Interviewer: What chemical problem does this site pose for a binder?

Designer: The target, a Tat pathway signal sequence domain protein from Rhodobacterales, presents strands where greasy side chains lie among polar and charged ones, beside a loop. A binder has to cover the former without stranding the latter. Every structure and binding effect here comes from computation, not from laboratory measurement.

Interviewer: The target sequence is: MRQLCAILVAGLATPPLATPALAEAPAPALGLELNTVTEAEGACRLTFLAENALGADLDALVLEAVLFTTQGTVDRLTLFDFGALPAGRPRVRQFDVDGMSCDALGQVLVNGATECAGTGLAPGACIEALRLSSRTGVEVAG

The starting minibinder, 63 residues long, is: MEKDFEEFKKYKPDAEEYRGYDLEPKYYLVKGHDVYVYTFYGDDEVYLAVAEDGELVAFERFR

In silico complex, binder last:
Amino acid sequence: MRQLCAILVAGLATPPLATPALAEAPAPALGLELNTVTEAEGACRLTFLAENALGADLDALVLEAVLFTTQGTVDRLTLFDFGALPAGRPRVRQFDVDGMSCDALGQVLVNGATECAGTGLAPGACIEALRLSSRTGVEVAG
Amino acid sequence: MEKDFEEFKKYKPDAEEYRGYDLEPKYYLVKGHDVYVYTFYGDDEVYLAVAEDGELVAFERFR
Repeated sequence: MRQLCAILVAGLATPPLATPALAEAPAPALGLELNTVTEAEGACRLTFLAENALGADLDALVLEAVLFTTQGTVDRLTLFDFGALPAGRPRVRQFDVDGMSCDALGQVLVNGATECAGTGLAPGACIEALRLSSRTGVEVAG
Repeated sequence: MEKDFEEFKKYKPDAEEYRGYDLEPKYYLVKGHDVYVYTFYGDDEVYLAVAEDGELVAFERFR
């Protein structure tokens, strides 16, 4: 009978197929997720979850934003002052958009950073590493 | 570089006082609208201007 073929399976075909990581350190990332939007006394309150994975503490982060209506028209320009963001520690930051209901807010566009300050950080590090997302009906892009 | 300022003056003809500011334009397509955002960097001042579909719709000082 032909039972000999089964013996050869061991060892030859089991190399780990995973290519070793190219020694890539985790890519720097600054995660900003619009987690919720809440009506707050004639304003729309934006709650962001911020995760600084740049590999260095941020002493100051201020983002330039353009807010659009659900119709696609510009509502206003604003700054989001996230303050200090320690590396590796998720933080919650809230911003009120006065005079706007959350139902009227269509999109948040991040244009740039007026502040991206931290020891060992290049001026463009925040924008270059930015990862924007939203769990809400309000799109966040940049 | 000076082309960017001359393009901006098409939206804001009285913008001459901002000549000499360091100017950074960016373009976005937002829900079918053409959006240009101009950032002006002065000594102690930062201004943002937004033109949407060929019309200046916002101009604000942030510093």

Each trial makes swaps in the binder's parent sequence, meaning the best design so far. Does predicted binding rise after E52Q?

Designer: No, it stays flat. On binder strand 3, E52 touches target T73 and V74 and hydrogen-bonds to the V74 backbone. Glutamine keeps that bond and trades the packing for a bond to the target's G72 backbone, apparently an even exchange. E52 stays.

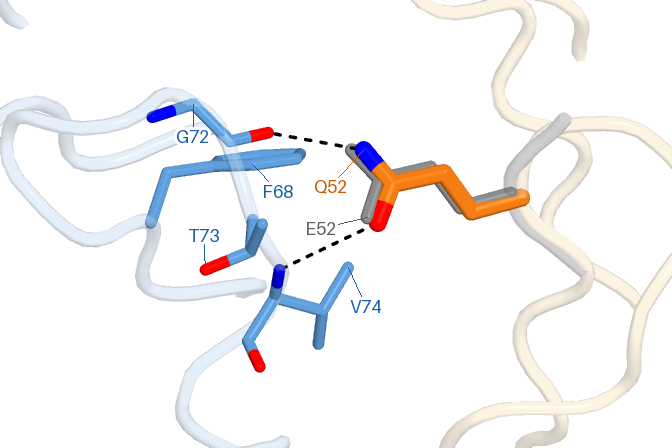
E52Q near target G72, T73 and V74, with the old side chain gray, the new one orange and target residues blue. Dashes in these pictures mark polar contacts in a single prediction; some don't hold up in repeat predictions, and the text doesn't count them.

Interviewer: Is H33T an upgrade over the parent sequence?

Designer: No, it's a predicted downgrade. H33, on binder strand 2, rests against target G72. With threonine, the binder cannot be placed reliably. Perhaps a short, branched side chain fails to reach that loop.

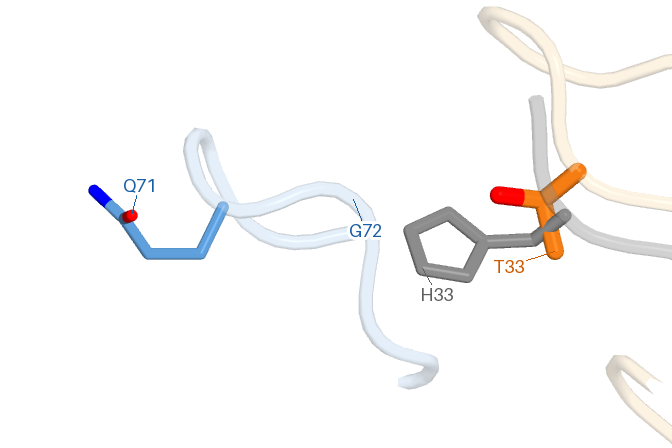
H33T beside target Q71 and G72.

Interviewer: Gain, loss or no change from F62Y?

Designer: A large computed loss. On binder strand 4, F62 lies against target L77, T78 and L79. Tyrosine leaves the binding geometry uncertain, possibly because its hydroxyl finds no partner on this mostly greasy patch.

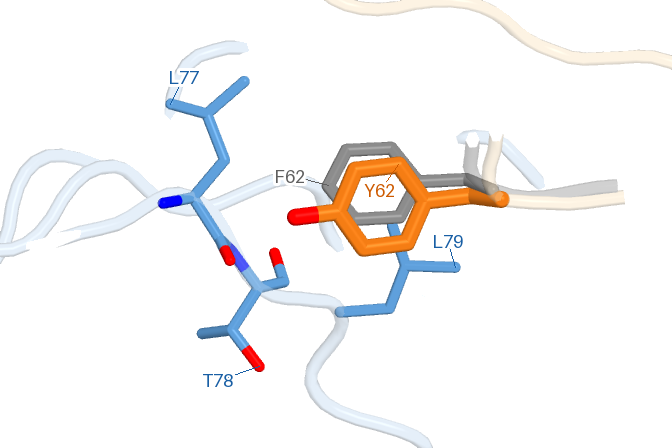
F62Y beside target L77, T78 and L79.

Interviewer: How would you categorise L48M for affinity?

Designer: Affinity-enhancing in the prediction, so it enters the parent sequence. On binder strand 3, leucine touches target E64, while methionine also reaches L77, plausibly through its longer, flexible chain. Binder V37 now meets target V66, and binder Y41 bonds to target E64 and touches T114, although binder E52 loses its loop contacts.

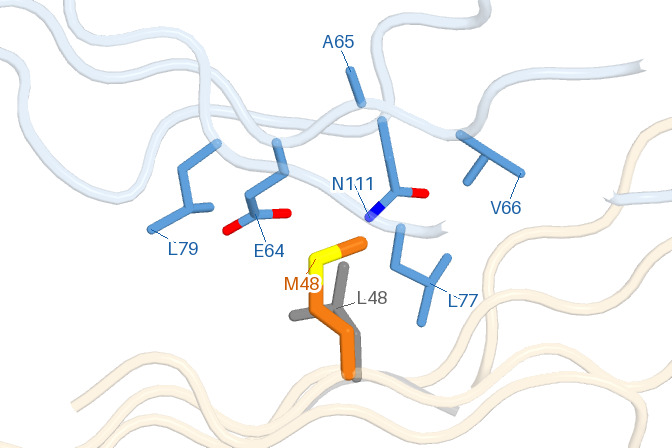
L48M among target E64, V66 and L77.

Interviewer: Does modelled binding rise after R63K?

Designer: No, it stays level, and R63 remains. This binder loop arginine forms a salt bridge with target E115, whereas lysine makes no lasting contact. The bridge seems to contribute little, as is common where water competes for charges.

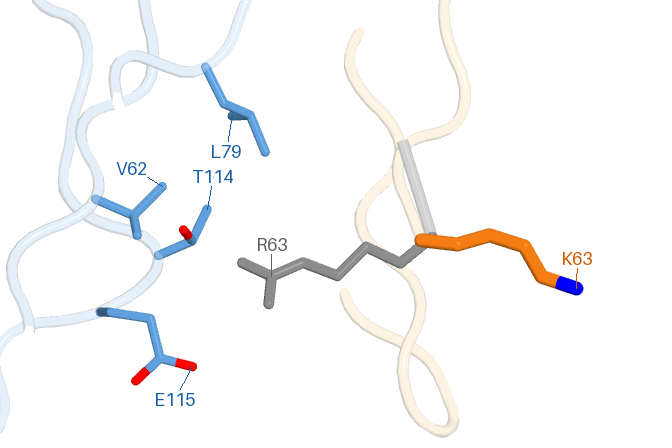
R63K with target L79, T114 and E115.

Interviewer: Is V50W an upgrade?

Designer: No, it's a steep predicted downgrade. V50, on binder strand 3, sits against target V66 and L77. Tryptophan yields no trustworthy arrangement of the pair, suggesting that its double ring is too bulky for the space.

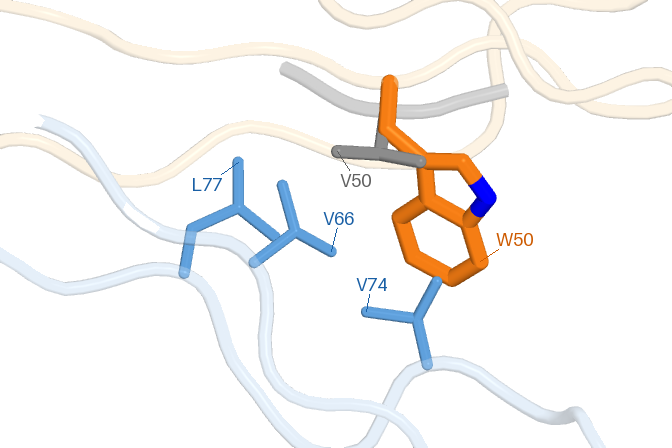
V50W facing target V66, V74 and L77.

Interviewer: Is A58M a gain, a loss or no change?

Designer: A predicted loss. On binder strand 4, alanine touches target L77, and methionine adds V74. More contact need not mean a better fit: the longer chain may crowd a spot that a methyl group already fills.

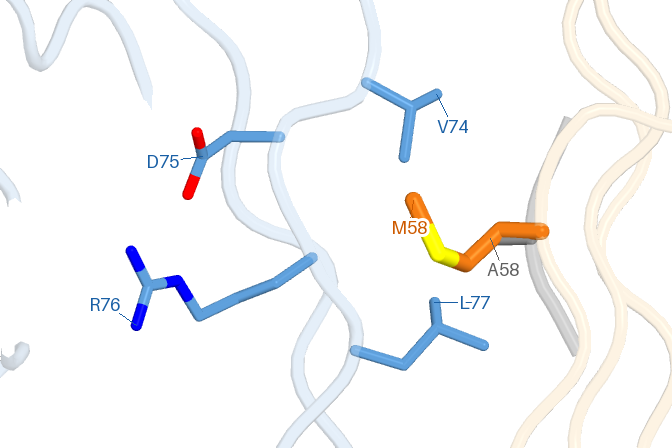
A58M near target V74 and L77.

Interviewer: Which category fits V37N together with Y41F?

Designer: Strongly affinity-reducing, as modelled. Both sit on binder strand 2, where V37 contacts target V66 and N111, and Y41 bonds to target E64 and leans on T114. The variant has no dependable placement. Asparagine makes a greasy contact polar and phenylalanine removes a bonding hydroxyl, but this trial cannot divide the blame.

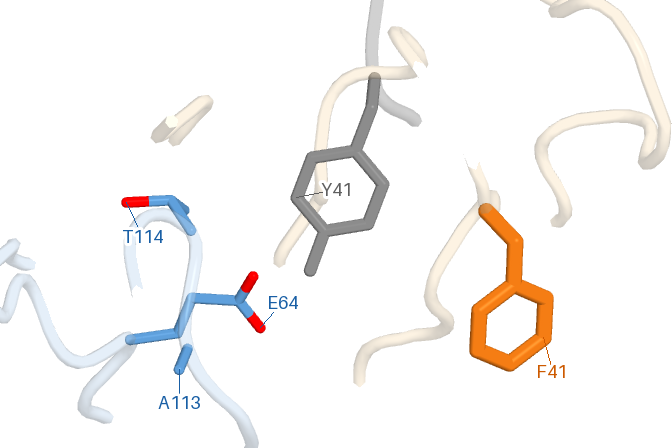
Y41F, laid onto the earlier design's pose, near target E64, A113 and T114.

Interviewer: Is binding expected to rise after E60D?

Designer: No, it stays flat, so E60 is kept. Either acid touches target L77 from binder strand 4, and that contact seems indifferent to the shortening.

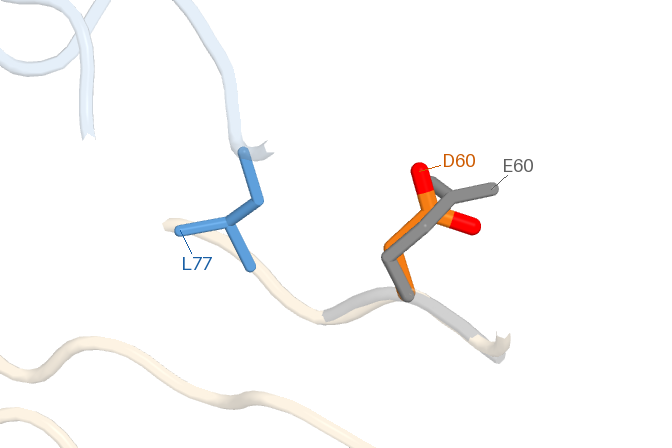
E60D beside target L77.

Interviewer: Does K26Q upgrade the parent sequence?

Designer: No, it's a computed downgrade. K26, on binder strand 1, lies against target N111 and hydrogen-bonds to its backbone. Glutamine still touches N111 but loses the bond, probably lacking lysine's reach.

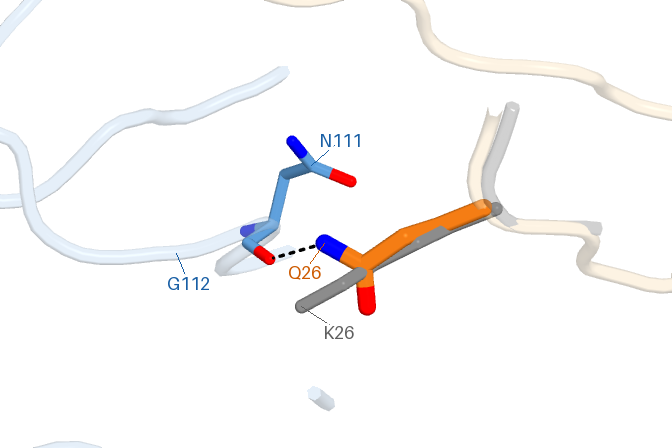
K26Q near target N111 and G112.

Interviewer: Gain, loss or no change from V50A?

Designer: A predicted gain, and it is carried forward. Valine touches target V66 and L77, while alanine touches V74 and L77. Binder E52 also recovers its contact with target T73 and its bond to the V74 backbone. The smaller side chain may let strand 3 settle against the target's loop.

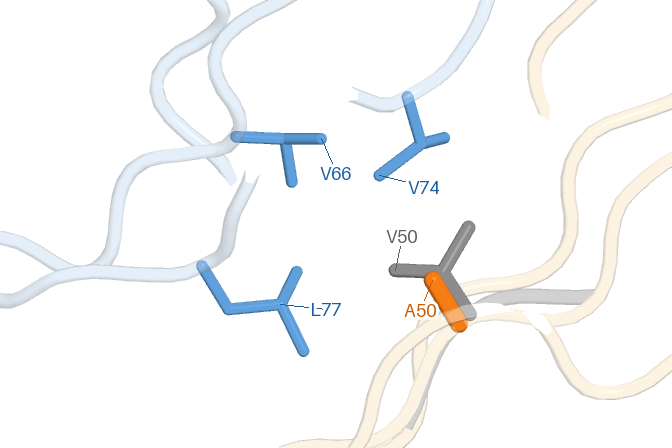
V50A facing target V66, V74 and L77.

Interviewer: How do you classify P25V?

Designer: Affinity-enhancing by prediction, so the parent sequence takes it. Neither residue, on binder strand 1, keeps contact with the target. Elsewhere, binder K31 meets target T70 and binder H33 bonds to the target's Q71 backbone, while binder T39 and E60 release target E64 and L77, respectively. Valine suits strands better than proline, so the benefit may come through the binder's own shape.

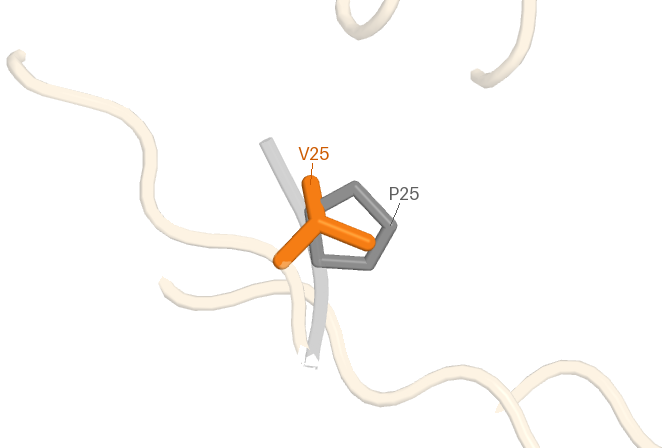
P25V, with no target residue close enough to be drawn.

Interviewer: Does computed binding rise after H33R?

Designer: No, it holds steady, and H33 stays. Arginine preserves the bond to the target's Q71 backbone and the contact with G72. It adds target T73, but binder K31 leaves target T70. Both side chains seem able to span a gap that threonine may not.

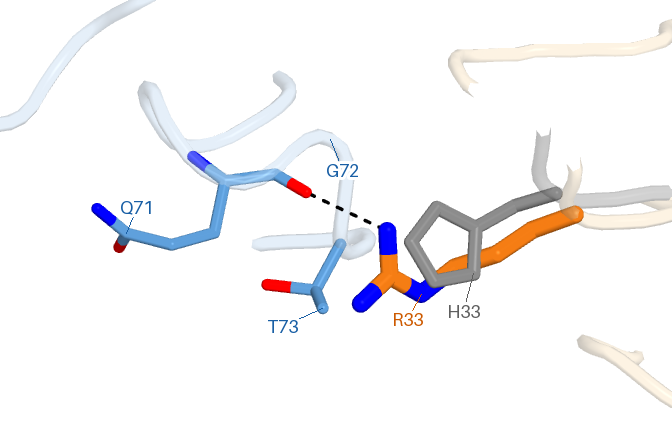
H33R beside target Q71, G72 and T73.

Interviewer: Is A50V an upgrade on this parent sequence?

Designer: No, it's a large predicted downgrade. Valine again touches target V66 instead of V74, keeping L77. Binder E52 and E60 pick up target V74 and L77, respectively, but binder K26 stops packing against target N111. Even modest bulk here may shift how the whole sheet sits.

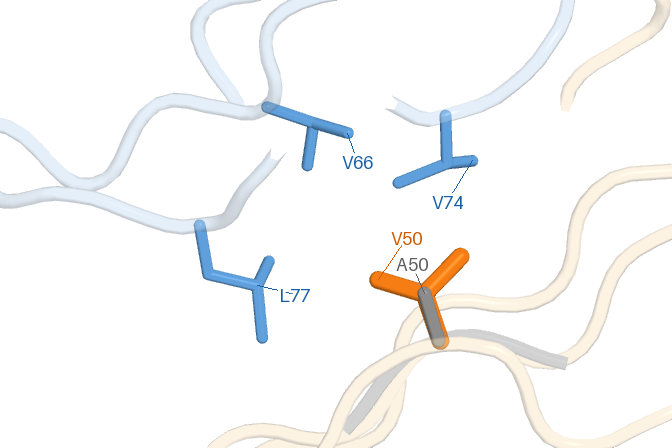
A50V facing target V66, V74 and L77.

Interviewer: Gain, loss or no change from Y47V with E52Q?

Designer: A modelled gain, and both strand 3 swaps are kept. Binder position 47 has no stable target contact either way, and Q52, like glutamate, touches target T73 and bonds to the V74 backbone. Binder H33, V35 and Y41 add packing against target T73, V74 and E64, respectively, while binder K31 loses its packing against target T70. E52Q alone is neutral in the starting design, which hints at Y47V, but the background differs, so neither earns sole credit.

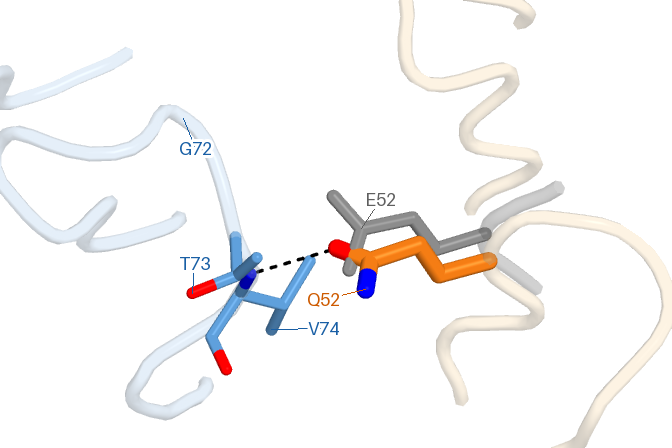
E52Q beside target G72, T73 and V74.

Interviewer: How would you categorise K31R plus A51I?

Designer: Affinity-neutral in the prediction, so neither is adopted. From a binder loop, arginine copies lysine's bond to the target's T70 backbone and its contact with G72. Binder position 51, on strand 3, holds no target contact with either residue. Binder E60 regains target L77 without evident benefit.

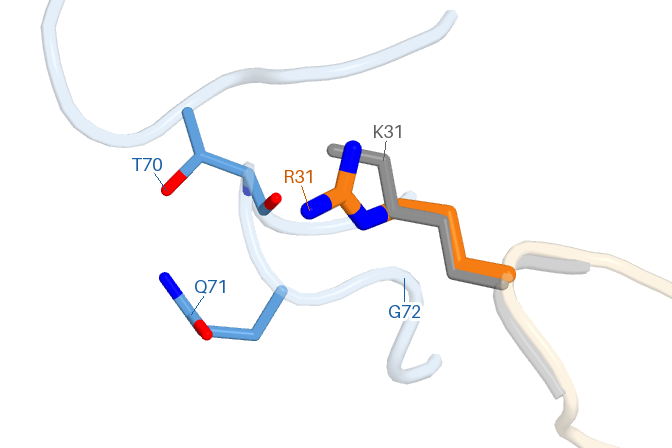
K31R near target T70, Q71 and G72.

Interviewer: Does predicted binding rise after Q52I?

Designer: No, it falls. Isoleucine touches target V74 instead of T73, and its side chain cannot make glutamine's bond to the V74 backbone. Binder V30 and K31 lose target G72, and binder H33 loses its bond to target Q71. The looser hold on this loop seems to outweigh new contacts from binder Y28 to target N111 and binder E60 to target L77.

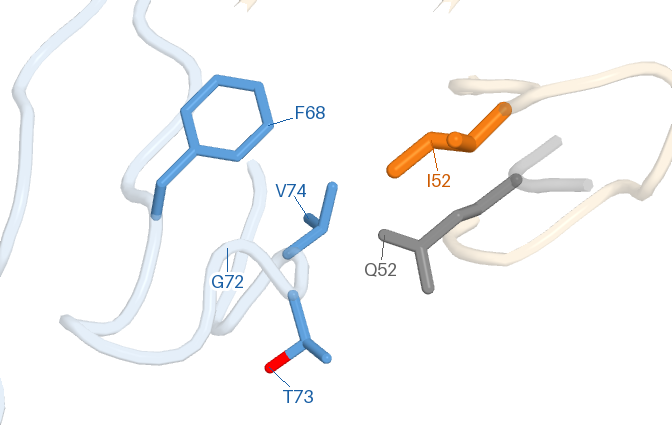
Q52I near target G72, T73 and V74.

Interviewer: Is Y41N an upgrade?

Designer: No, it's a severe computed downgrade. On binder strand 2, tyrosine lies against target E64 and T114 and hydrogen-bonds to E64. With asparagine, no convincing complex emerges. It is polar too, but probably too short to replace a ring tipped with a hydroxyl.

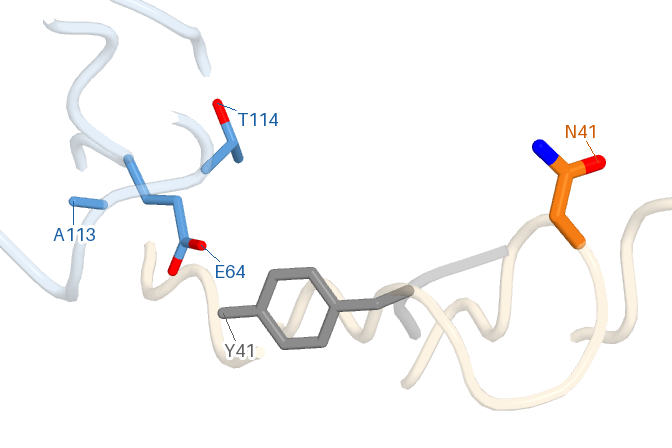
Y41N, laid onto the earlier design's pose, near target E64, A113 and T114.

Interviewer: Which design ranks best overall?

Designer: The one carrying P25V, Y47V, L48M, V50A and E52Q. It is predicted to bind far better than the start, with a confidently modelled interface. Its sequence is: MEKDFEEFKKYKPDAEEYRGYDLEVKYYLVKGHDVYVYTFYGDDEVVMAAAQDGELVAFERFR

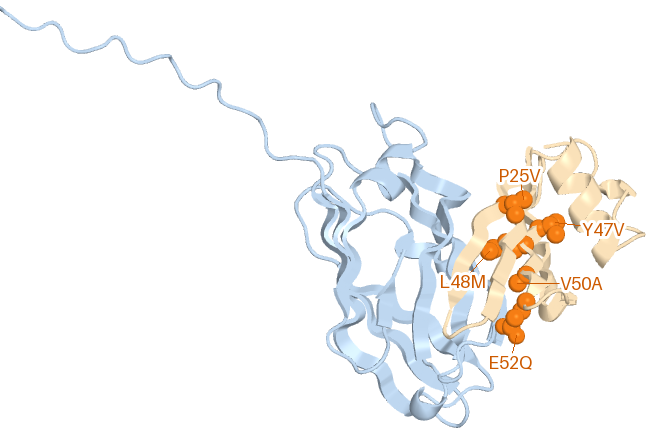
The final complex, with the target pale blue, the binder pale orange and side chains that differ from the start as orange spheres.

Interviewer: So what does this target want from a binder?

Designer: The predictions favor a sheet with a closely sized hydrophobic face. Flexible M48 and small A50 and A58 on the binder meet target L77, binder F62 covers target T78 and L79, and binder valines 30, 35, 37 and 57 cover target F68, V66 and V74.

Around that face, they favor hydrogen bonds with enough reach: binder K26, Y28 and T39 to target N111, binder Y41 to target E64, and binder positions 31, 33 and 52 to the target loop's backbone. Lysine or arginine serves at 31, histidine or arginine at 33, and glutamine or glutamate at 52. Away from direct contact, they favor valine over proline at binder position 25, and possibly valine at 47.

In the binder, they disfavor extra bulk at 50 or 58, a hydroxyl on the ring at 62, a purely greasy side chain at 52, and shorter replacements at 26, 33 or 41.